A phenylalanine on a helix, surrounded by methionines and leucines, was the landmark of this site, with a short strand along one edge. Our target was a bacterial HTH-like domain-containing protein, possibly just one domain of it, and our binder was a nanobody.

Here is the target: MIEEIRKAVHDAAQGNQKIAMFHFQVLKNAAALESVDPESFCREIGVPATYKTEFRKMLSLARIIRQQGARLV

And the starting nanobody: ELQLVESGGGLVQAGGSLTVSCAASGFTFSDYHMGWSRQAPGKERELVAMIFVEGGKLYADTVEGRFTISRDNAKNTLYLQMNSLKPEDTAMYYCVAGSPNDPGPIIGRYSYWGQGTQVTVSG

Structure prediction before any mutation:
């Protein structure tokens, strides 16, 4: 999981879509990432620690998505 | 600027199919998360589907398996193919756009959205 996320985010950086891919990967994997420390996650993915705010936002958004009866495919 | 114009709505029988389209202008279409929201009379607006910039898709549980969202970045156009339509799908369908850095507005709180196209499903 983490290695796949790292690769996807890195590859998207070449297309100027780094933050968009980061958002999608956290939303897609939100259930598995719920208990993961934001700082540790950012370090493992190889993104600046400032991304931990985006990590928390996407976990919160994933909860709202589920509460509204929707899901990523 | 940013303009979203929906089209393709109409009257269709239950069990039927319909494709609605959204023509976008005034922004770099390929940089935006795009989606469809709908509102039935007397009800709150609800998210129907979203397609992320990177191609990931999200559907409401009530339409999953029946509706397909897609986009054509060359034509700046968003599509929603609706199959197996039911009377409860009757609503005004809105094209919505989320900023490149925040997908949150698409799920119904702070979306840019068009004027809508009416879909009416008779049972």

All the structures and binding effects were computed, and none was measured. I'll number each chain sequentially, without an antibody scheme, and every mutation belongs to the nanobody.

We began with F52L in CDR2, where the phenylalanine rested against the target's Phe24, Leu27 and Leu72. The predicted consequence was weakened binding. No reliable pose emerged, but leucine was probably too small to replace the ring in that hydrophobic cluster.

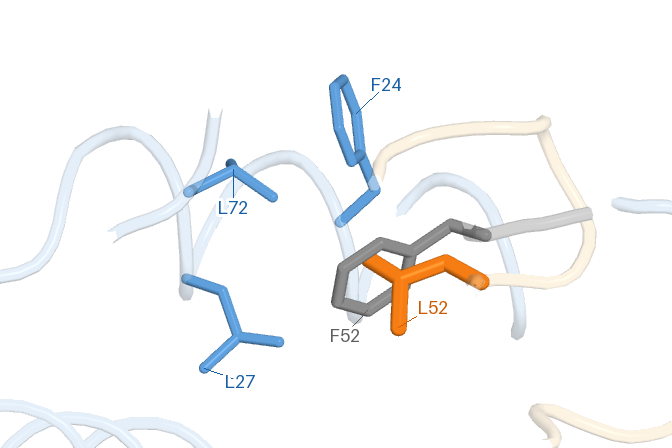
F52L, with the old side chain in gray, the new one in orange, and target Phe24, Leu27 and Leu72 in blue. Each close-up shows one of several predicted models, with close polar atoms joined by dashes; the description keeps to bonds found in a majority of the models.

The starting design remained the current lead, and next came V53N with L58F. Val53 grazed target Gln17, while Leu58 nestled among target Ile65, Ala70, Arg71 and Leu72. Computed against the lead, the outcome was negative for binding. The pose was uncertain, and although a ring might have crowded position 58, either mutation could have been responsible.

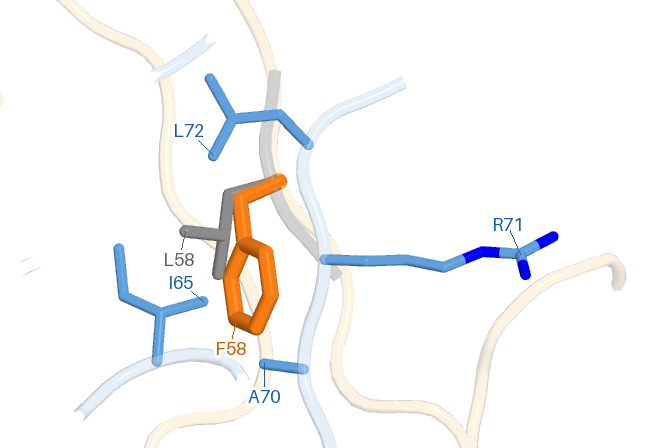
L58F laid onto the earlier pose, beside target Ile65, Ala70, Arg71 and Leu72.

V53K with P100A changed two light contacts, Val53 with target Gln17 and CDR3's Pro100 with target Ala20. The predicted effect on binding was unfavorable. The variant could not be placed reliably, and such faint contacts did not explain the loss.

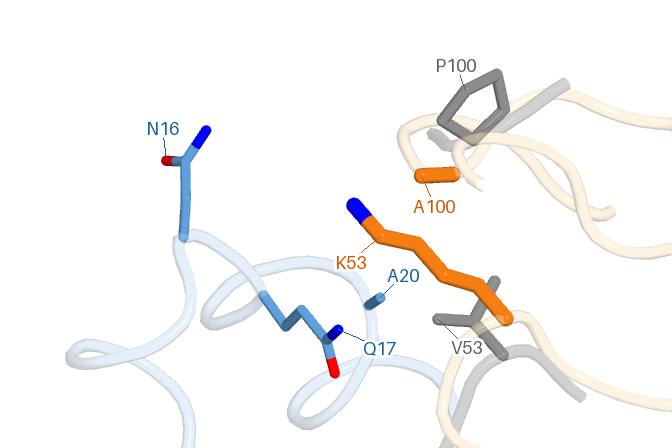
V53K and P100A near target Asn16, Gln17 and Ala20.

E54L replaced a CDR2 glutamate lying against target Met21 and Phe24. In the model, this variant behaved as a compromised binder, with no dependable pose. Hydrophobic neighbors were apparently not enough to make leucine fit.

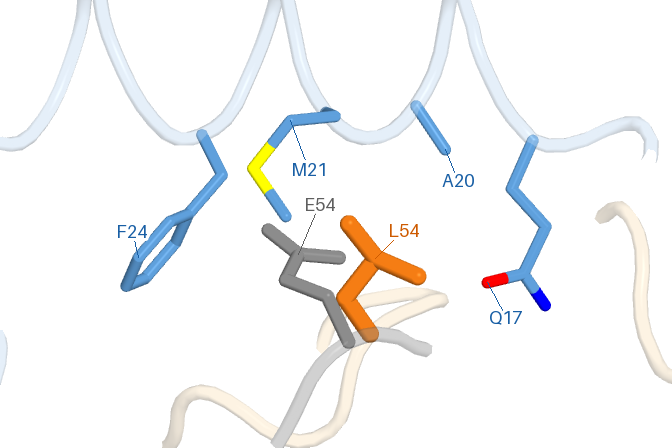
E54L beside target Gln17, Ala20, Met21 and Phe24.

L58Q with Y59F altered the leucine beside target Ile65 and Leu72, and a tyrosine that touched target Val73 and shared a backbone hydrogen bond with target Arg71. Weakened binding was the predicted consequence. The geometry was unresolved, but phenylalanine can make the same backbone bond, so I suspect the polar glutamine.

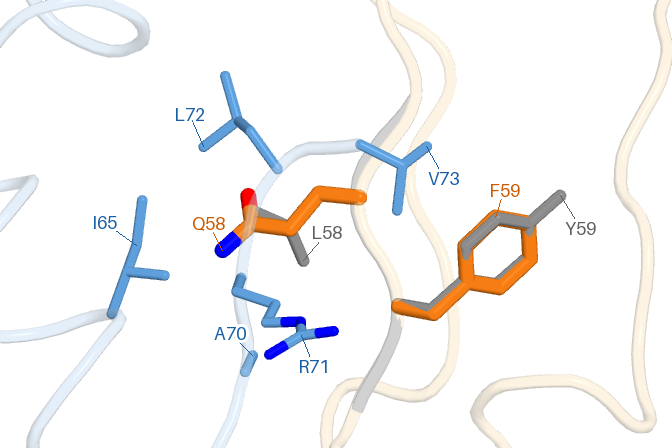
L58Q and Y59F laid onto the earlier pose, with target Ile65 and Ala70 through Val73.

K57M with L58D changed that same leucine along with Lys57, whose backbone hydrogen-bonded to that of target Val73. Against the current lead, the computed outcome was negative. There was no trustworthy pose. Burying a charge could have been costly, though methionine may have contributed.

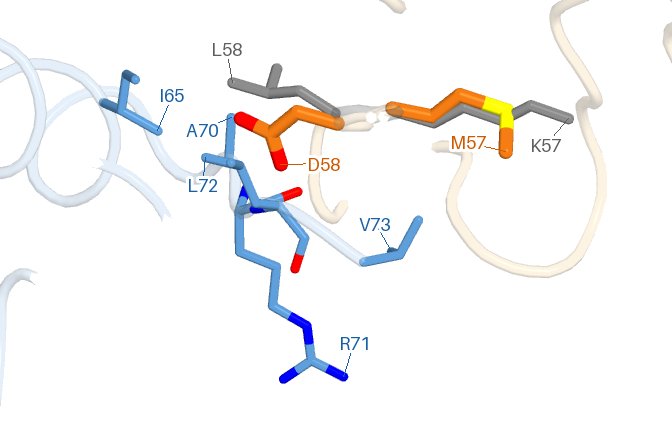
K57M and L58D laid onto the earlier pose, with target Ile65 and Ala70 through Val73.

K57N changed only the lysine paired with target Val73. Its effect on binding was predicted to be unfavorable, and its placement was unclear. Asparagine tends to suit strands poorly, which might have loosened the pairing.

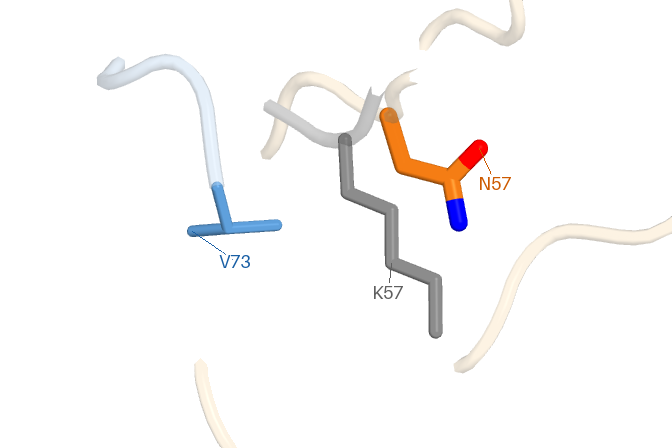
K57N opposite target Val73.

K57T put threonine in that lysine's place, again opposite target Val73. It was modelled as a poorer binder, without a settled pose. Threonine usually suits strands, so perhaps both replacements lacked lysine's length or charge. The backbone contact alone didn't explain it.

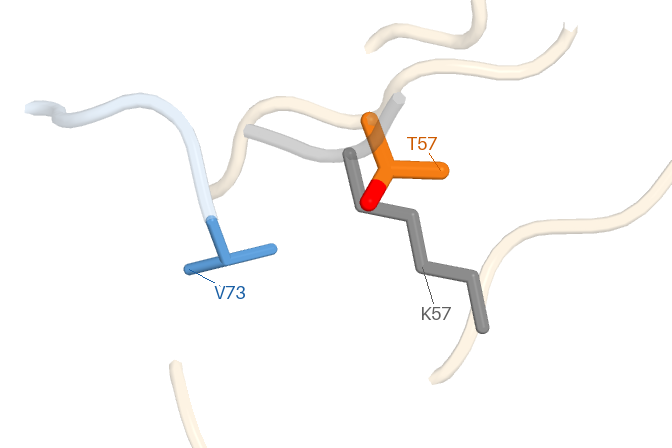
K57T opposite target Val73.

Over in CDR3 came P103L with I107L. Pro103 sat against target His23, Met58 and Leu61, and Ile107 against target Leu61 and Ile65. The consequence was weaker predicted binding. No clear pose came back, but both replacements were hydrophobic, suggesting that shape or loop stiffness mattered.

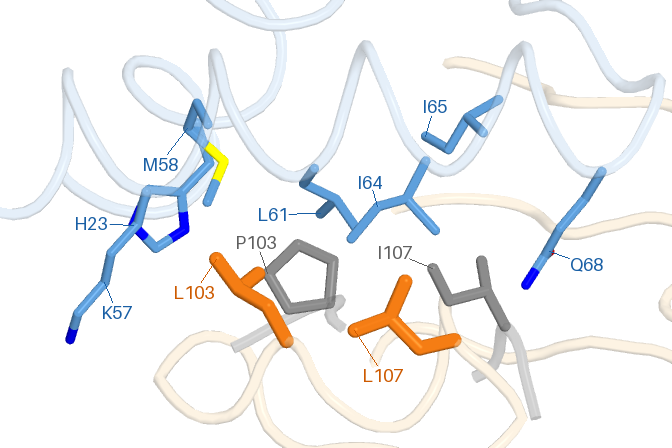
P103L and I107L among target residues including His23, Met58, Leu61 and Ile65.

G56W with P100V replaced a glycine that brushed target Phe24 and the proline that brushed target Ala20. The computed comparison with the lead came out negative, leaving the pose in doubt. Tryptophan's bulk, or a changed backbone in either loop, could have been the cause.

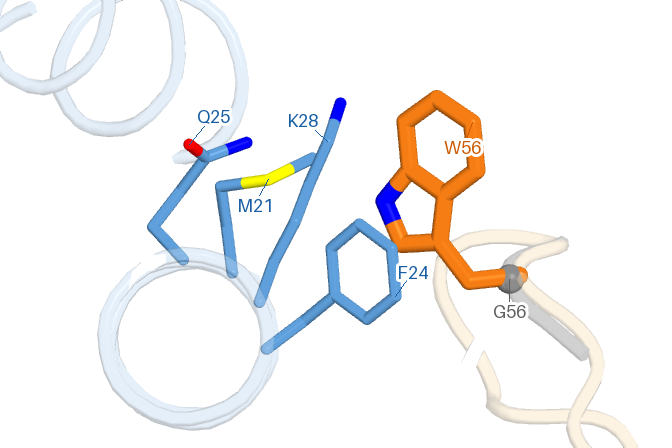
G56W laid onto the earlier pose, near target Met21, Phe24, Gln25 and Lys28.

L58I moved a branch on the side chain contacting target Ile65, Ala70, Arg71 and Leu72. The expected effect on binding was unfavorable. With even an isomer yielding no convincing pose, this spot seemed to depend on leucine's shape.

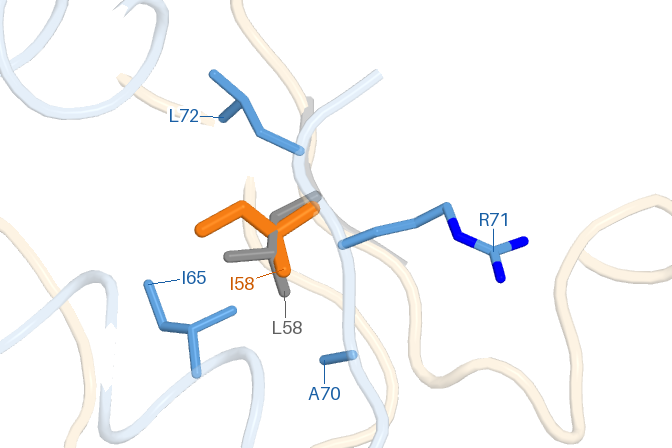
L58I beside target Ile65, Ala70, Arg71 and Leu72.

R109M replaced a CDR3 arginine that had no consistent contact with the target. In the prediction, it behaved as a binder roughly equivalent to the current lead. Methionine found no lasting contact either, presumably why little changed, and it wasn't kept.

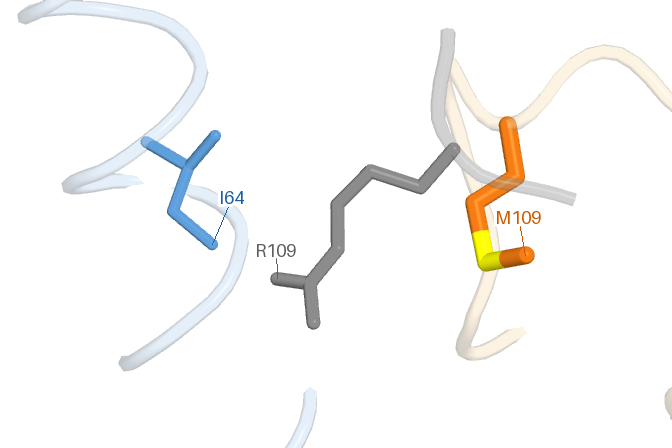
R109M with target Ile64.

E54Q returned to the glutamate lying against target Met21 and Phe24. The predicted consequence was strengthened binding, and this became the current lead. Gln54 retained only the Met21 contact, so added packing wasn't the explanation. Shedding the charge may have helped, though the leucine result suggested that shape counted too.

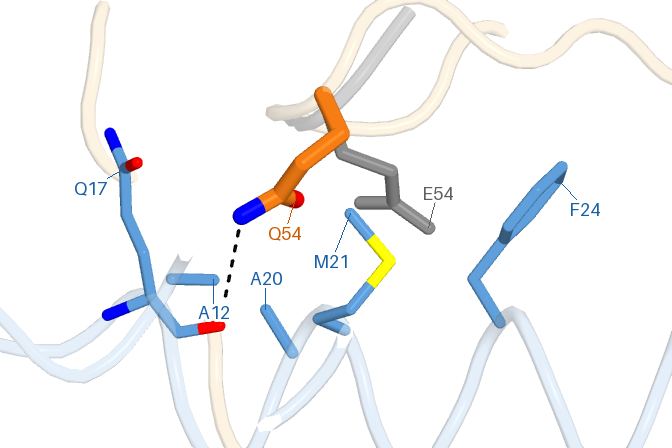
E54Q with target Ala12, Gln17, Ala20, Met21 and Phe24.

On that background came Y59W with I107D, changing the tyrosine alongside target Arg71 and Val73 and the isoleucine that had started against target Leu61 and Ile65. Computed against the lead, the outcome was strongly negative. No credible pose was found. A carboxylate facing a hydrophobic helix was a plausible cause, but tryptophan's share couldn't be separated.

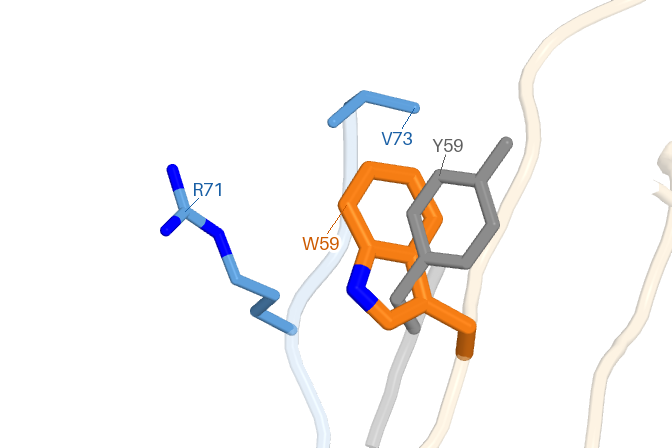
Y59W beside target Arg71 and Val73.

Q54V with N101D changed the glutamine on target Met21 and a CDR3 asparagine on target Ile19. The predicted effect on binding was favorable, and both were carried forward. Val54 contacted target Gln17, Ala20, Met21 and Phe24, and the nanobody's Val53 settled against that same Gln17. Asp101 only skimmed the target's His23 and Glu54. Compact valine may have fitted the helix where longer leucine had not, although neither mutation was tested alone.

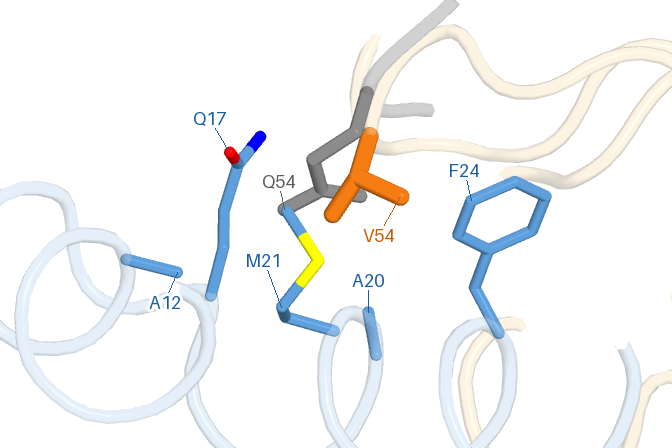
Q54V with target Ala12, Gln17, Ala20, Met21 and Phe24.

S99P with P105I changed two CDR3 residues that had no persistent contact with the target. The variant was modelled as an improved binder and became the current lead. Neither new residue held a contact either. Elsewhere, the nanobody's Ile107 gained target Ile64, its Leu58 lost target Arg71, and its Asp61 lost a salt bridge to target Arg66. Relocating a proline may have reshaped the loop, but the contacts didn't settle the reason.

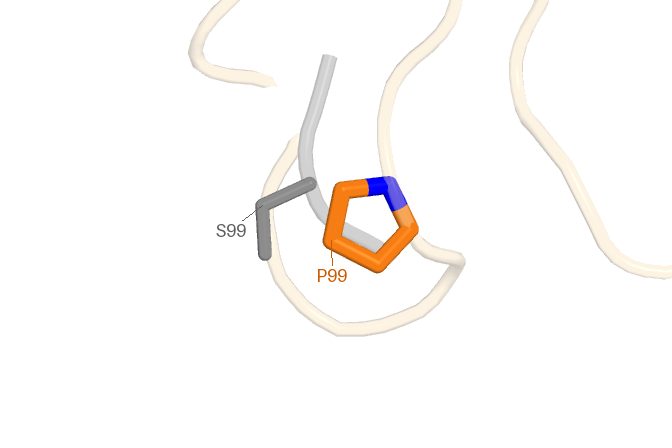
S99P, with no target residue close enough to be drawn.

L58K replaced the leucine, which now rested on target Ile65, Ala70 and Leu72. The predicted consequence was greatly weakened binding. The pose was indeterminate, and lysine's charge was probably a poor match for those nonpolar neighbors.

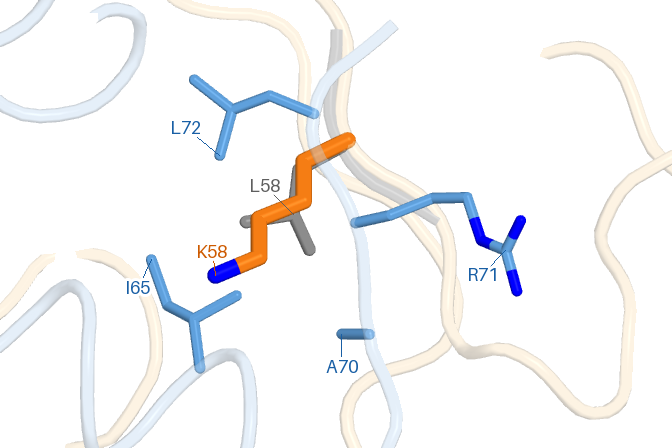
L58K laid onto the earlier pose, beside target Ile65, Ala70, Arg71 and Leu72.

L58D swapped the same leucine, among the same neighbors, for aspartate. Against the current lead, the computed outcome was sharply negative, with no secure pose. Like the other replacements here, it likely lost leucine's close fit, and it added the cost of burying a charge.

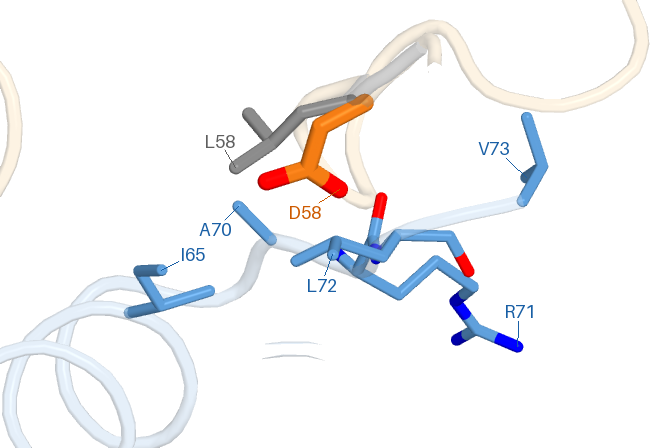
L58D laid onto the earlier pose, with target Ile65 and Ala70 through Val73.

So the best design overall carried E54V, reached by way of glutamine, together with S99P, N101D and P105I. Its predicted binding was far better than that of the starting design, and its interface was modelled with moderate confidence.

Here is its sequence: ELQLVESGGGLVQAGGSLTVSCAASGFTFSDYHMGWSRQAPGKERELVAMIFVVGGKLYADTVEGRFTISRDNAKNTLYLQMNSLKPEDTAMYYCVAGPPDDPGIIIGRYSYWGQGTQVTVSG

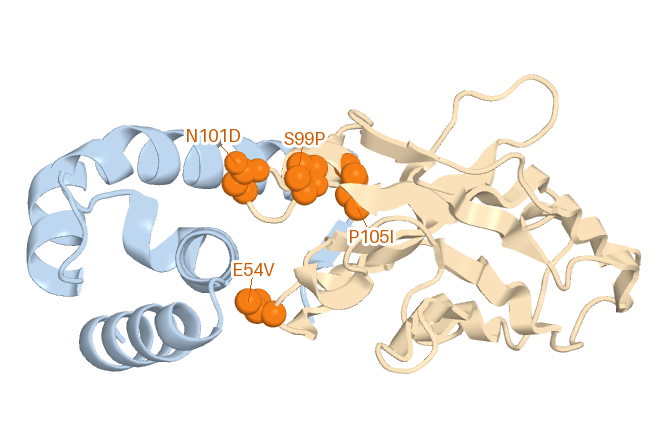
The whole final complex, with the target in pale blue, the nanobody in pale orange, and side chains that differ from the start as orange spheres.

What, then, did this target want? Along its strand, the predictions favored backbone pairing, with the binder's Lys57, Tyr59 and Asp61 hydrogen-bonded to target Val73, Arg71 and Gly69, respectively. Target Arg71 also made a salt bridge with the binder's Asp61 and touched its Glu64.

Beside that edge, they favored closely fitted hydrophobic side chains on the binder: an aromatic ring at 52 against target Phe24, leucine specifically at 58, and a compact neutral residue such as valine at 54. In CDR3, Pro103 covered target His23, Met58 and Leu61, Ile106 covered target Leu61 and Ile65, and Ile107 reached target Ile64, perhaps helped by loop residues outside the interface.

The predictions argued against leucine at binder positions 52 or 54, against replacing Lys57, and, on paired mutations only, against disturbing Pro103 or Ile107. Above all, they favored keeping charge of either sign away from binder position 58.